The starting design was a 71-residue helical minibinder that rested its first and third helices against the thymine/uracil-DNA glycosylase of Pyrobaculum aerophilum. All structures and binding outcomes described here were computed, with no measured affinities behind them.

Target sequence: MCSDLIPRGVDYTKFRDAIIKWYREFGEKDLPWRKAGDPWAVLVAALLLRKTTVKQVVDIYREFLRRYPSPARLADASVEEIKAIIQPLGMEHVRATLLKKLSEELVRRFNGQIPCDRDALKSLPGVGDYAASEVLLTACGKPEPLLDRNMIRVIERVFGIKSKKRRPHTDRELWNFARSLVPRDPELAKEFNFGVLDFARKVCTAKSPKCSLCPLANNVCVFYQKRERV

Starting design: MITYREANELFDDYLYDYAENKEAGNDEAAREALAQVQSVLRAMGIDFTDPSLPVEERLDKAFAILVEQAQ

Computed backbone of the complex, before any changes:
């Protein structure tokens, strides 16, 4: 059965290729959590990056992992110790509590290892669909989409679609569509996902998108076609 | 008793509905999202009505309590 959300006959290859090429030229390839092979390091980054800037997080992330290189080491820390390290990021009360609970659950239920399974990950404190995808993609070799507001914006603009949900990040059809866009090769999957996120932040911005810099504008982008007709 | 999944979902809804709209200047939508979150937290016995604290600090502390209660 075909979904009304999922467009037919659209050439996803042009979209994927343009994003990967753009990422290879302009992407933030050196962010430490993007190069991490350790699922713990990726999971820590996912929790620290919620409502923060990349610049704020890099130095705190490095210090955090130096102090707490494993769930077992973090489980031994007090909430107060954790708050002190992450305080500059804000929301330090909930973040520290989540990190403490998360590390305790990983020790208790998974022998201090991060499971490469979506349902197991989502059963953990602080781990929703996005954080689970980030671990699965970055550290587990799974071609999962990083479907946040940035990827949603790019997908909806480029393909001329609109989630029917008030909260598009909960839309299963949108998740299915995003997943269909992800290359199956693990390295291409990472480049594609990180590429869409960086592209959304630097070019296809929420306010005043920079369509003059966009490789998709005179290609497949429905938003640009409509904008040019007005 | 709230599960970790339910707590995660409420926190994600807060980040999407309240924080996004507040940053965008959509004050009415942000107020509605805040009222919804406060209603849920209050039903769980978590006090969110202390006017002496900034709203973001109140939410941070309330969500910390929610996480402590989750399983």
């Amino acid at each position: 059965m075909c979904s009304d959300l999922i467009p037919r006959g659209v050439d996803y290859t042009k979209f994927r290729d343009a994003i990967i090429k753009w990422y290879r030229e302009f992407g933030e390839k050196d962010l430490p959590w993007r190069k991490a092979g350790d699922p713990w390091a990726v999971l820590v980054a996912a929790l620290l990056l919620r409502k923060t800037t990349v610049k704020q997080v890099v130095d705190i992330y490095r210090e955090f992992l130096r102090r707490y290189p494993s769930p077992a080491r973090l489980a031994d820390a007090s909430v107060e110790e954790i708050k002190a390290i992450i305080q500059p990021l804000g929301m330090e009360h909930v973040r520290a509590t989540l990190l403490k609970k998360l590390s305790e659950e990983l020790v208790r239920r998974f022998n201090g290892q991060i499971p490469c399974d979506r349902d197991a990950l989502k059963s953990l404190p602080g781990v929703g669909d996005y954080a689970a995808s980030e671990v699965l993609l970055t550290a587990c070799g799974k071609p999962e989409p990083l479907l946040d507001r940035n990827m949603i914006r790019v997908i909806e603009r480029v393909f001329g679609i609109k989630s029917k949900k008030r909260r598009p990040h909960t839309d299963r059809e949108l998740w299915n569509f995003a997943r269909s866009l992800v290359p199956r090769d693990p390295e291409l999957a990472k480049e594609f996902n990180f590429g869409v996120l960086d592209f959304a932040r630097k070019v296809c911005t929420a306010k005043s998108p920079k369509c003059s810099l966009c490789p998709l504008a005179n290609n497949v982008c429905v938003f640009y076609q409509k904008r040019e007709r007005v | 008793m709230i599960t970790y999944r339910e707590a995660n979902e409420l926190f994600d809804d807060y980040l999407y509905d309240y924080a996004e709209n507040k940053e965008a200047g959509n004050d009415e939508a942000a107020r509605e999202a805040l009222a919804q979150v406060q209603s849920v937290l209050r039903a769980m016995g978590i006090d969110f009505t202390d006017p002496s604290l900034p709203v973001e600090e109140r939410l941070d502390k309330a969500f910390a309590i929610l996480v402590e209660q989750a399983q």

Binder helix 1 ran from the target loop around G126, past target R50 and K51, to target R167 and H169. Helix 3 lay along the target helix bearing H93, V94, T97, L98 and K101. Each variant was made from, and compared with, the best design so far, called the reference.

## Variant 1

R5->E reversed the charge of a helix 1 residue that hydrogen-bonded to the backbone of target D119. The substitution was expected to hurt, though with some doubt. E5 formed a salt bridge with target K122, but binder N8 lost its bonds to the target backbone at L124 and G126, which may have outweighed the gain.

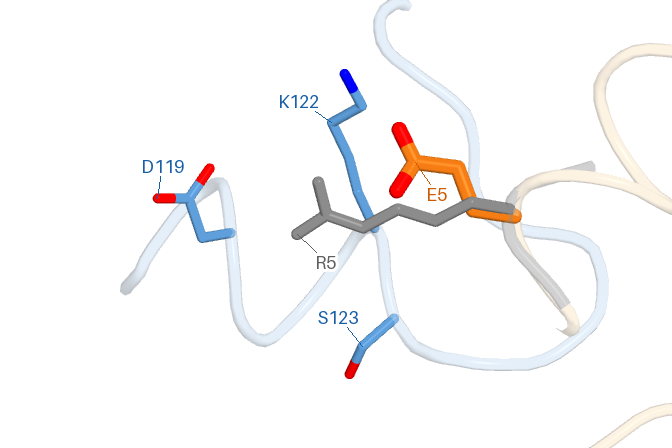
R5->E near target D119, K122 and S123, with the old side chain in gray, the new one in orange and target residues in blue. Here and below, any dashes link polar atoms that lie close in one sampled model; some don't hold up in repeat predictions, and the text doesn't count them.

## Variant 2

R5->Q put a neutral amide in place of the same arginine beside target D119. No real change in binding was expected. Q5 only grazed target K122, while binder Y14 and Y18 gained contact with target K51. The bond to D119 therefore appeared dispensable.

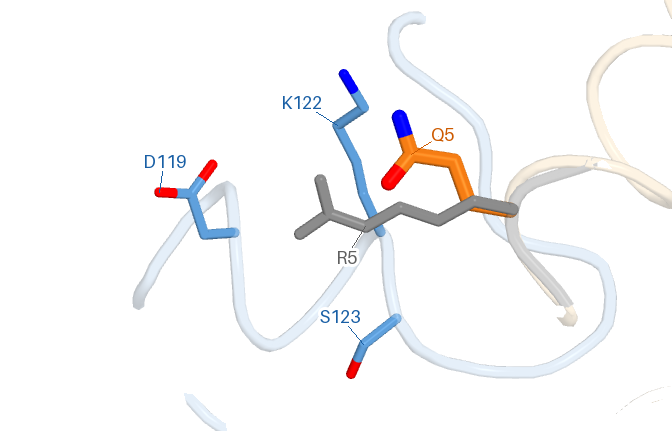
R5->Q beside target D119, K122 and S123.

## Variant 3

F11->Y in helix 1 was combined with F63->L and V67->L in helix 3. Both phenylalanines had touched target V94, F11 also M91, and V67 had lain against target T97, L98 and K101. Together the substitutions were expected to hurt. The leucines kept the old partners, whereas Y11 traded M91 for target R50 and L98. Binder Y16 also left target R167 and P168, a possible cost that could not be traced to any one substitution.

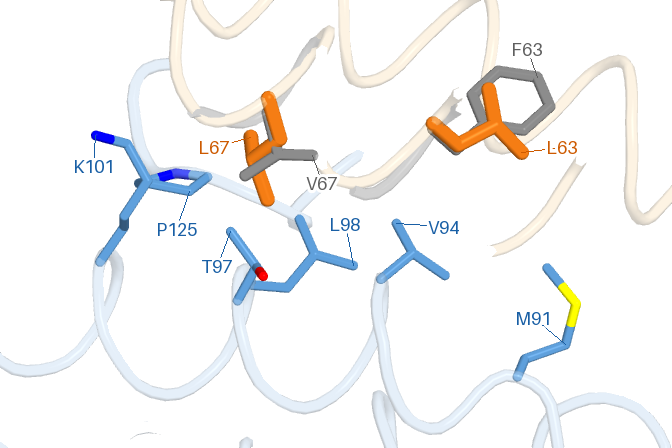
V67->L and F63->L with target V94, T97, L98 and K101.

## Variant 4

L15->Y enlarged a helix 1 residue that rested on target K51. This was expected to hurt binding. Y15 reached target T52 as well as K51, but the binder sat differently, suggesting that the ring did not fit the original arrangement.

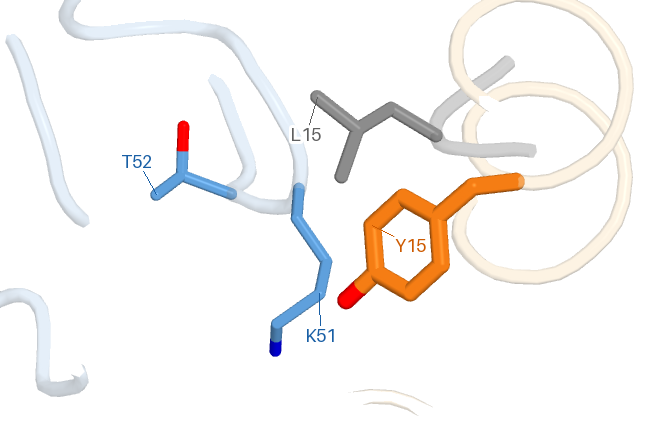
L15->Y near target K51 and T52, with the old binder laid onto the new pose.

## Variant 5

Y16->D and E23->K in helix 1 accompanied E28->A and V37->M in helix 2. Y16 had lain against target R167, P168 and H169, and E23 had paired with target K51; the others had no lasting contact. The set was expected to hurt. The binder shifted, D16 formed salt bridges with target R50 and K51, and K23 found no partner. Losing the aromatic contact or the E23 pairing may have let helix 1 slide.

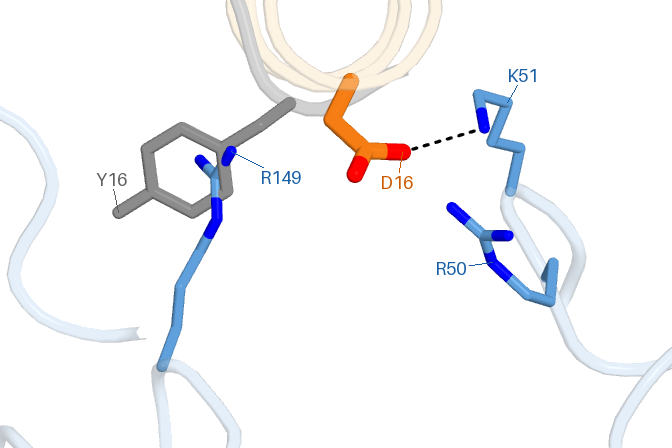
Y16->D with target R50, K51 and R149, the old binder superposed on the new pose.

## Variant 6

Q36->A altered a helix 2 residue that brushed target R166 and R167, while V67->L and E68->L altered residues touching the target helix around T97 and K101. The combination was expected to hurt greatly. The binder could no longer be placed reliably, leaving no contacts to explain why.

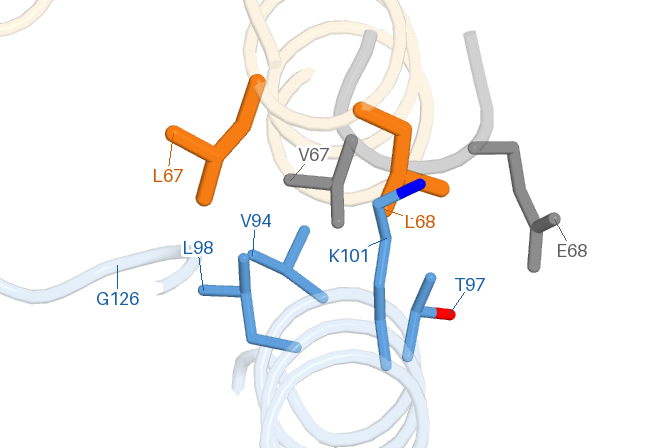
V67->L and E68->L near target T97, L98 and K101.

## Variant 7

N8->W, D13->E, L15->W and D60->V were made together. N8 had hydrogen-bonded to the target backbone at L124, G126 and V127, and D60 at E92, H93 and V94; D13 had paired with target R167, and L15 had touched target K51. These changes were expected to hurt severely, and no dependable binding mode emerged. Tryptophan and valine could hardly reproduce the close backbone bonding of N8 and D60, a plausible but unisolated cause.

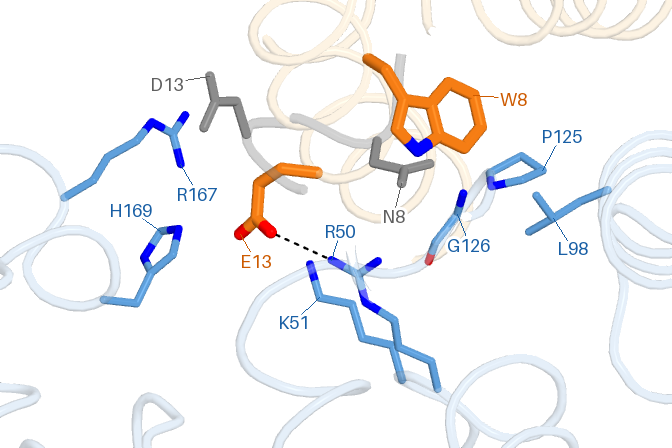
N8->W and D13->E with target P125, G126, R167 and H169.

## Variant 8

R5->A removed the side chain bonded to target D119, and F63->L and V67->L again changed residues facing target V94, T97, L98 and K101. The net effect was expected to hurt binding. A5 made no stable contact, while the leucines retained their partners. Binder F11 lost target M91, and binder D13 and Y16 stopped packing against target R167, so the cost may have been indirect.

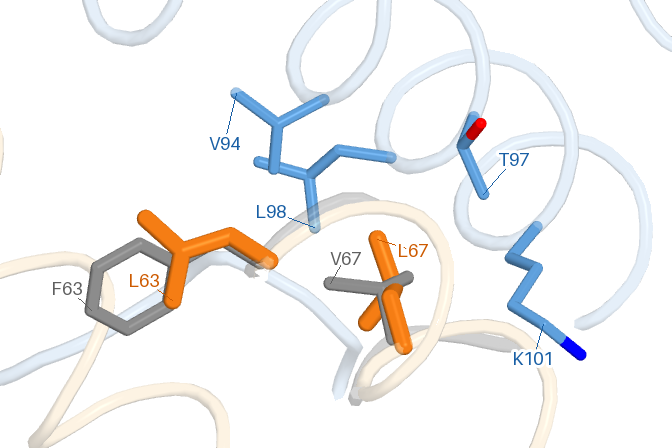
V67->L and F63->L against target V94, T97, L98 and K101.

## Variant 9

Y16->V replaced the ring that lay on target R167, P168 and H169. On its own, it was expected to hurt a great deal. V16 kept only H169, the binder moved, and the salt bridge from binder D12 to target R50 disappeared. A short, branched side chain probably could not span this patch and hold helix 1 in place.

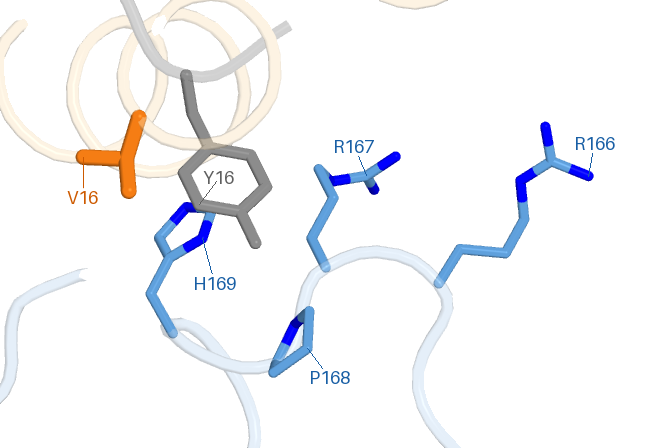
Y16->V beside target R166, R167, P168 and H169.

## Variant 10

D60->N neutralized a helix 3 residue that touched target M91 and H93 and bonded to the target backbone from E92 to V94, close to the like charge of E92. The substitution was expected to hurt badly, and the binder's placement became uncertain. Backbone NH groups at the start of a helix favor a negative partner, so the aspartate probably capped this target helix better than an amide could.

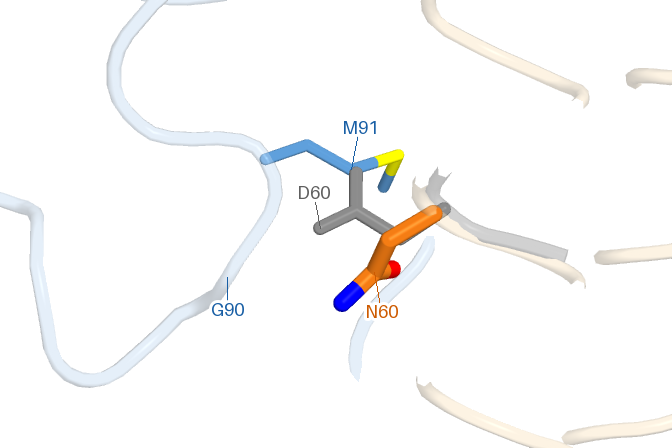
D60->N near target G90 and M91, with the old binder overlaid on the new pose.

## Variant 11

A7->F in helix 1 and T49->D in a loop changed residues without steady target partners. They came with F11->Y, at a position touching target M91 and V94, and V67->L, at one touching target T97, L98 and K101. This set was expected to help, and it became the reference. F7, Y11 and L67 all met target L98, while D49 stayed off the interface. Y11 and L67 had also appeared in the unfavorable variant 3, so F7 may have completed a hydrophobic cluster, although no variant isolated it.

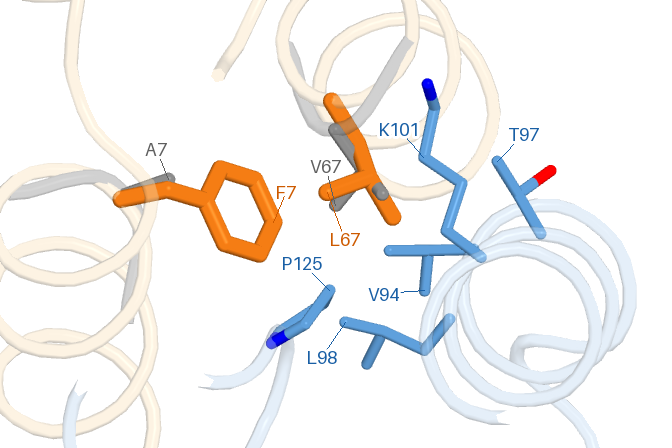
V67->L and A7->F around target V94, T97, L98 and K101.

## Variant 12

Y4->I replaced a ring near the start of helix 1 that contacted target E105, L124 and P125. It was expected neither to help nor to hurt, and was not kept. I4 retained L124 and P125 and touched target K101 instead of E105, suggesting that a sizable aliphatic group could serve equally well.

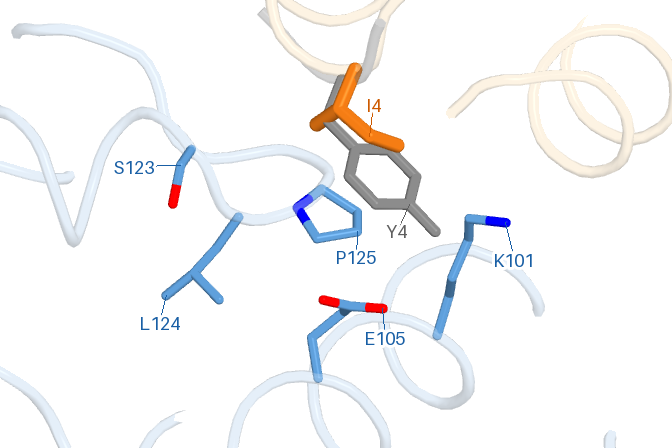
Y4->I with target K101, E105, L124 and P125.

## Variant 13

Y4->N put a small polar residue at the same contact with target E105, L124 and P125. This change was expected to hurt. N4 still touched L124 and P125 and hydrogen-bonded to E105 and the backbone of target S123. Such bonds compete with water and perhaps did not repay the lost hydrophobic surface.

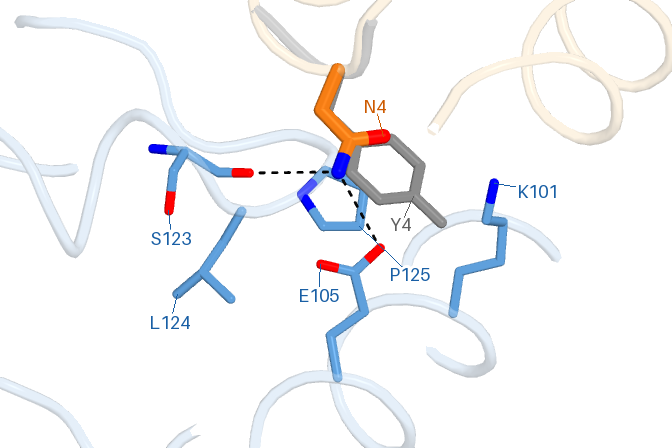
Y4->N with target E105, S123, L124 and P125.

## Variant 14

Y16->T, D60->M, L67->A and E68->H spanned both contact helices. Y16 had touched target R149, P168 and H169, D60 had bonded to the target backbone from E92 to V94, L67 had covered target T97, L98 and K101, and E68 had paired with K101. Collectively they were expected to hurt. T16 bonded to target R50 but lost P168, M60 touched only target M91, A67 lost T97, and H68 lacked the salt bridge. Any of these losses could have contributed.

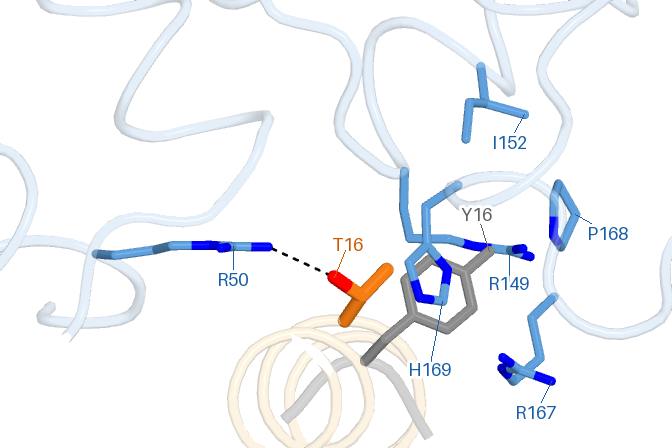
Y16->T among target R50, R149, P168 and H169.

## Variant 15

R5->N, D12->H, D17->Q and A64->W were combined. R5 had contacted target D119, K122 and S123; D12 had paired with target R50, and D17 with target R166 and R167; A64 had sat against target H93 and V94. The substitutions were expected to hurt sharply, and no well-defined complex resulted. Lost salt bridges and crowding by tryptophan were both plausible causes.

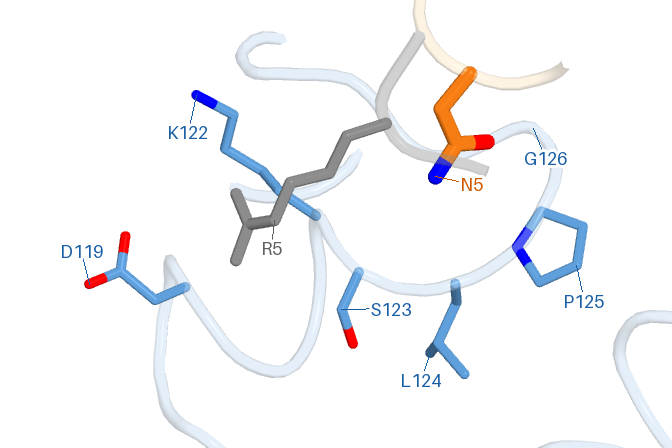
R5->N near target D119, K122 and S123.

## Variant 16

Y4->R, Y11->N, D17->N and A19->W all fell in helix 1. On the target, Y4 had touched E105, L124 and P125; Y11, V94 and L98; D17, R166 and R167; and A19, R149. The group was expected to hurt. R4 paired with E105, N11 bonded to target K51 and W19 reached target M91. These gains apparently did not offset the loss of hydrophobic packing at position 11 and of the salt bridges from binder D12 and D17.

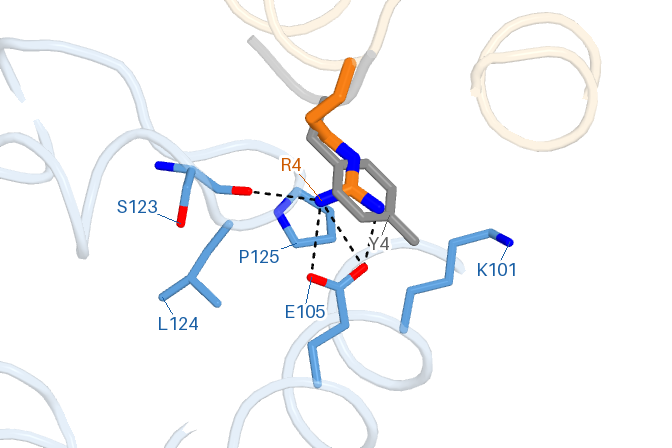
Y4->R beside target E105, S123 and P125.

## Variant 17

K61->Q removed the charge from a helix 3 residue resting on target H93. It was expected to help slightly and was carried into the reference. Q61 kept the same partner, so the contacts did not explain the gain.

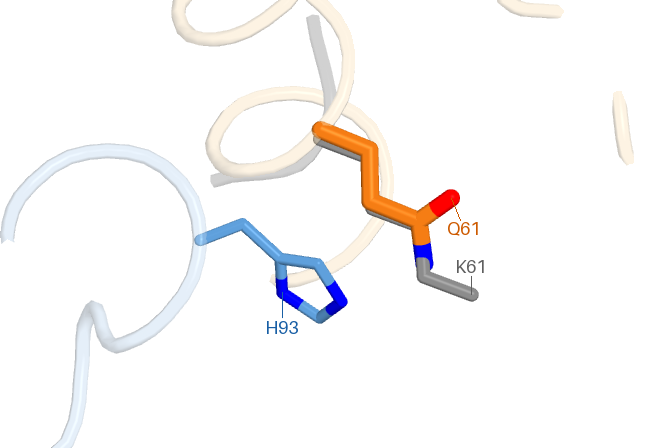
K61->Q next to target H93.

## Variant 18

Y4->S, Y16->L and D60->N changed residues that lay, respectively, around target E105 and P125, on target R167 to H169, and against the target backbone at H93 and V94. They were expected to hurt greatly. S4 kept only P125, and L16 lost target P168. N60 retained its backbone bonds here, but its missing charge may have added to the cost of removing both rings.

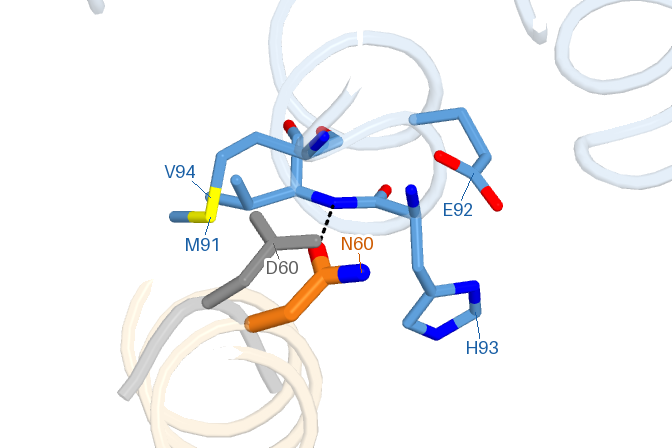
D60->N with target M91, E92, H93 and V94.

## Variant 19

D13->N, D27->N and F63->L altered a salt-bridge partner of target R167, a loop residue with no stable target contact and a ring on target V94. The combination was expected to help and became the reference. N13 stayed against R167 and hydrogen-bonded to target H169, L63 kept V94, and binder E32 gained a salt bridge with target R166. The new polar contacts may have mattered, but the substitutions were not tested separately.

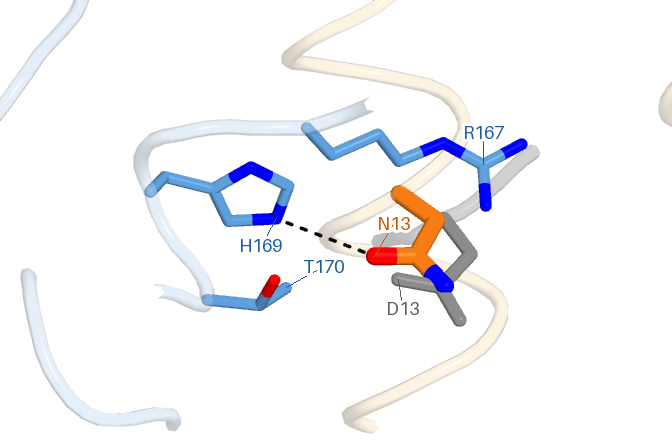
D13->N beside target R167, H169 and T170.

## Final design

Variant 19 was the best design overall and was predicted to bind far better than the start. It carried A7->F, F11->Y, D13->N, D27->N, T49->D, K61->Q, F63->L and V67->L.

Final sequence: MITYREFNELYDNYLYDYAENKEAGNNEAAREALAQVQSVLRAMGIDFDDPSLPVEERLDQALAILLEQAQ

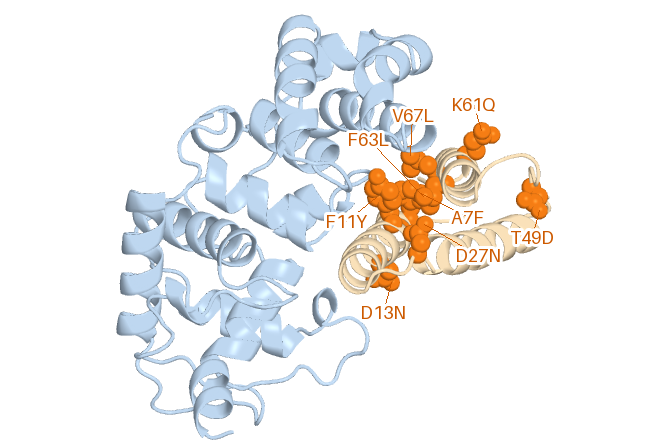
The final complex, with the target in pale blue, the binder in pale orange and side chains that differ from the start as orange spheres.

## What the predictions favored

Single substitutions argued most clearly for an aspartate at binder position 60, facing the target backbone from E92 to V94, and a broad aromatic side chain at position 16, across target R167, P168 and H169. The favored designs also kept N8 bonded to the target loop around G126, and acidic residues at positions 12 and 17 opposite target R50 and R167, although that evidence came from combined changes.

Around target V94 and L98, the predictions favored hydrophobic side chains at binder positions 7, 11, 63 and 67, taken as a set, since Y11, L63 and L67 fared poorly together in the starting background. Position 4 suited tyrosine or isoleucine, and neutral amides were accommodated at positions 5, 13 and 61. The predictions disfavored neutralizing D60, shrinking Y16, placing a small polar residue at position 4 or a bulky ring at position 15, and probably placing an acid at position 5.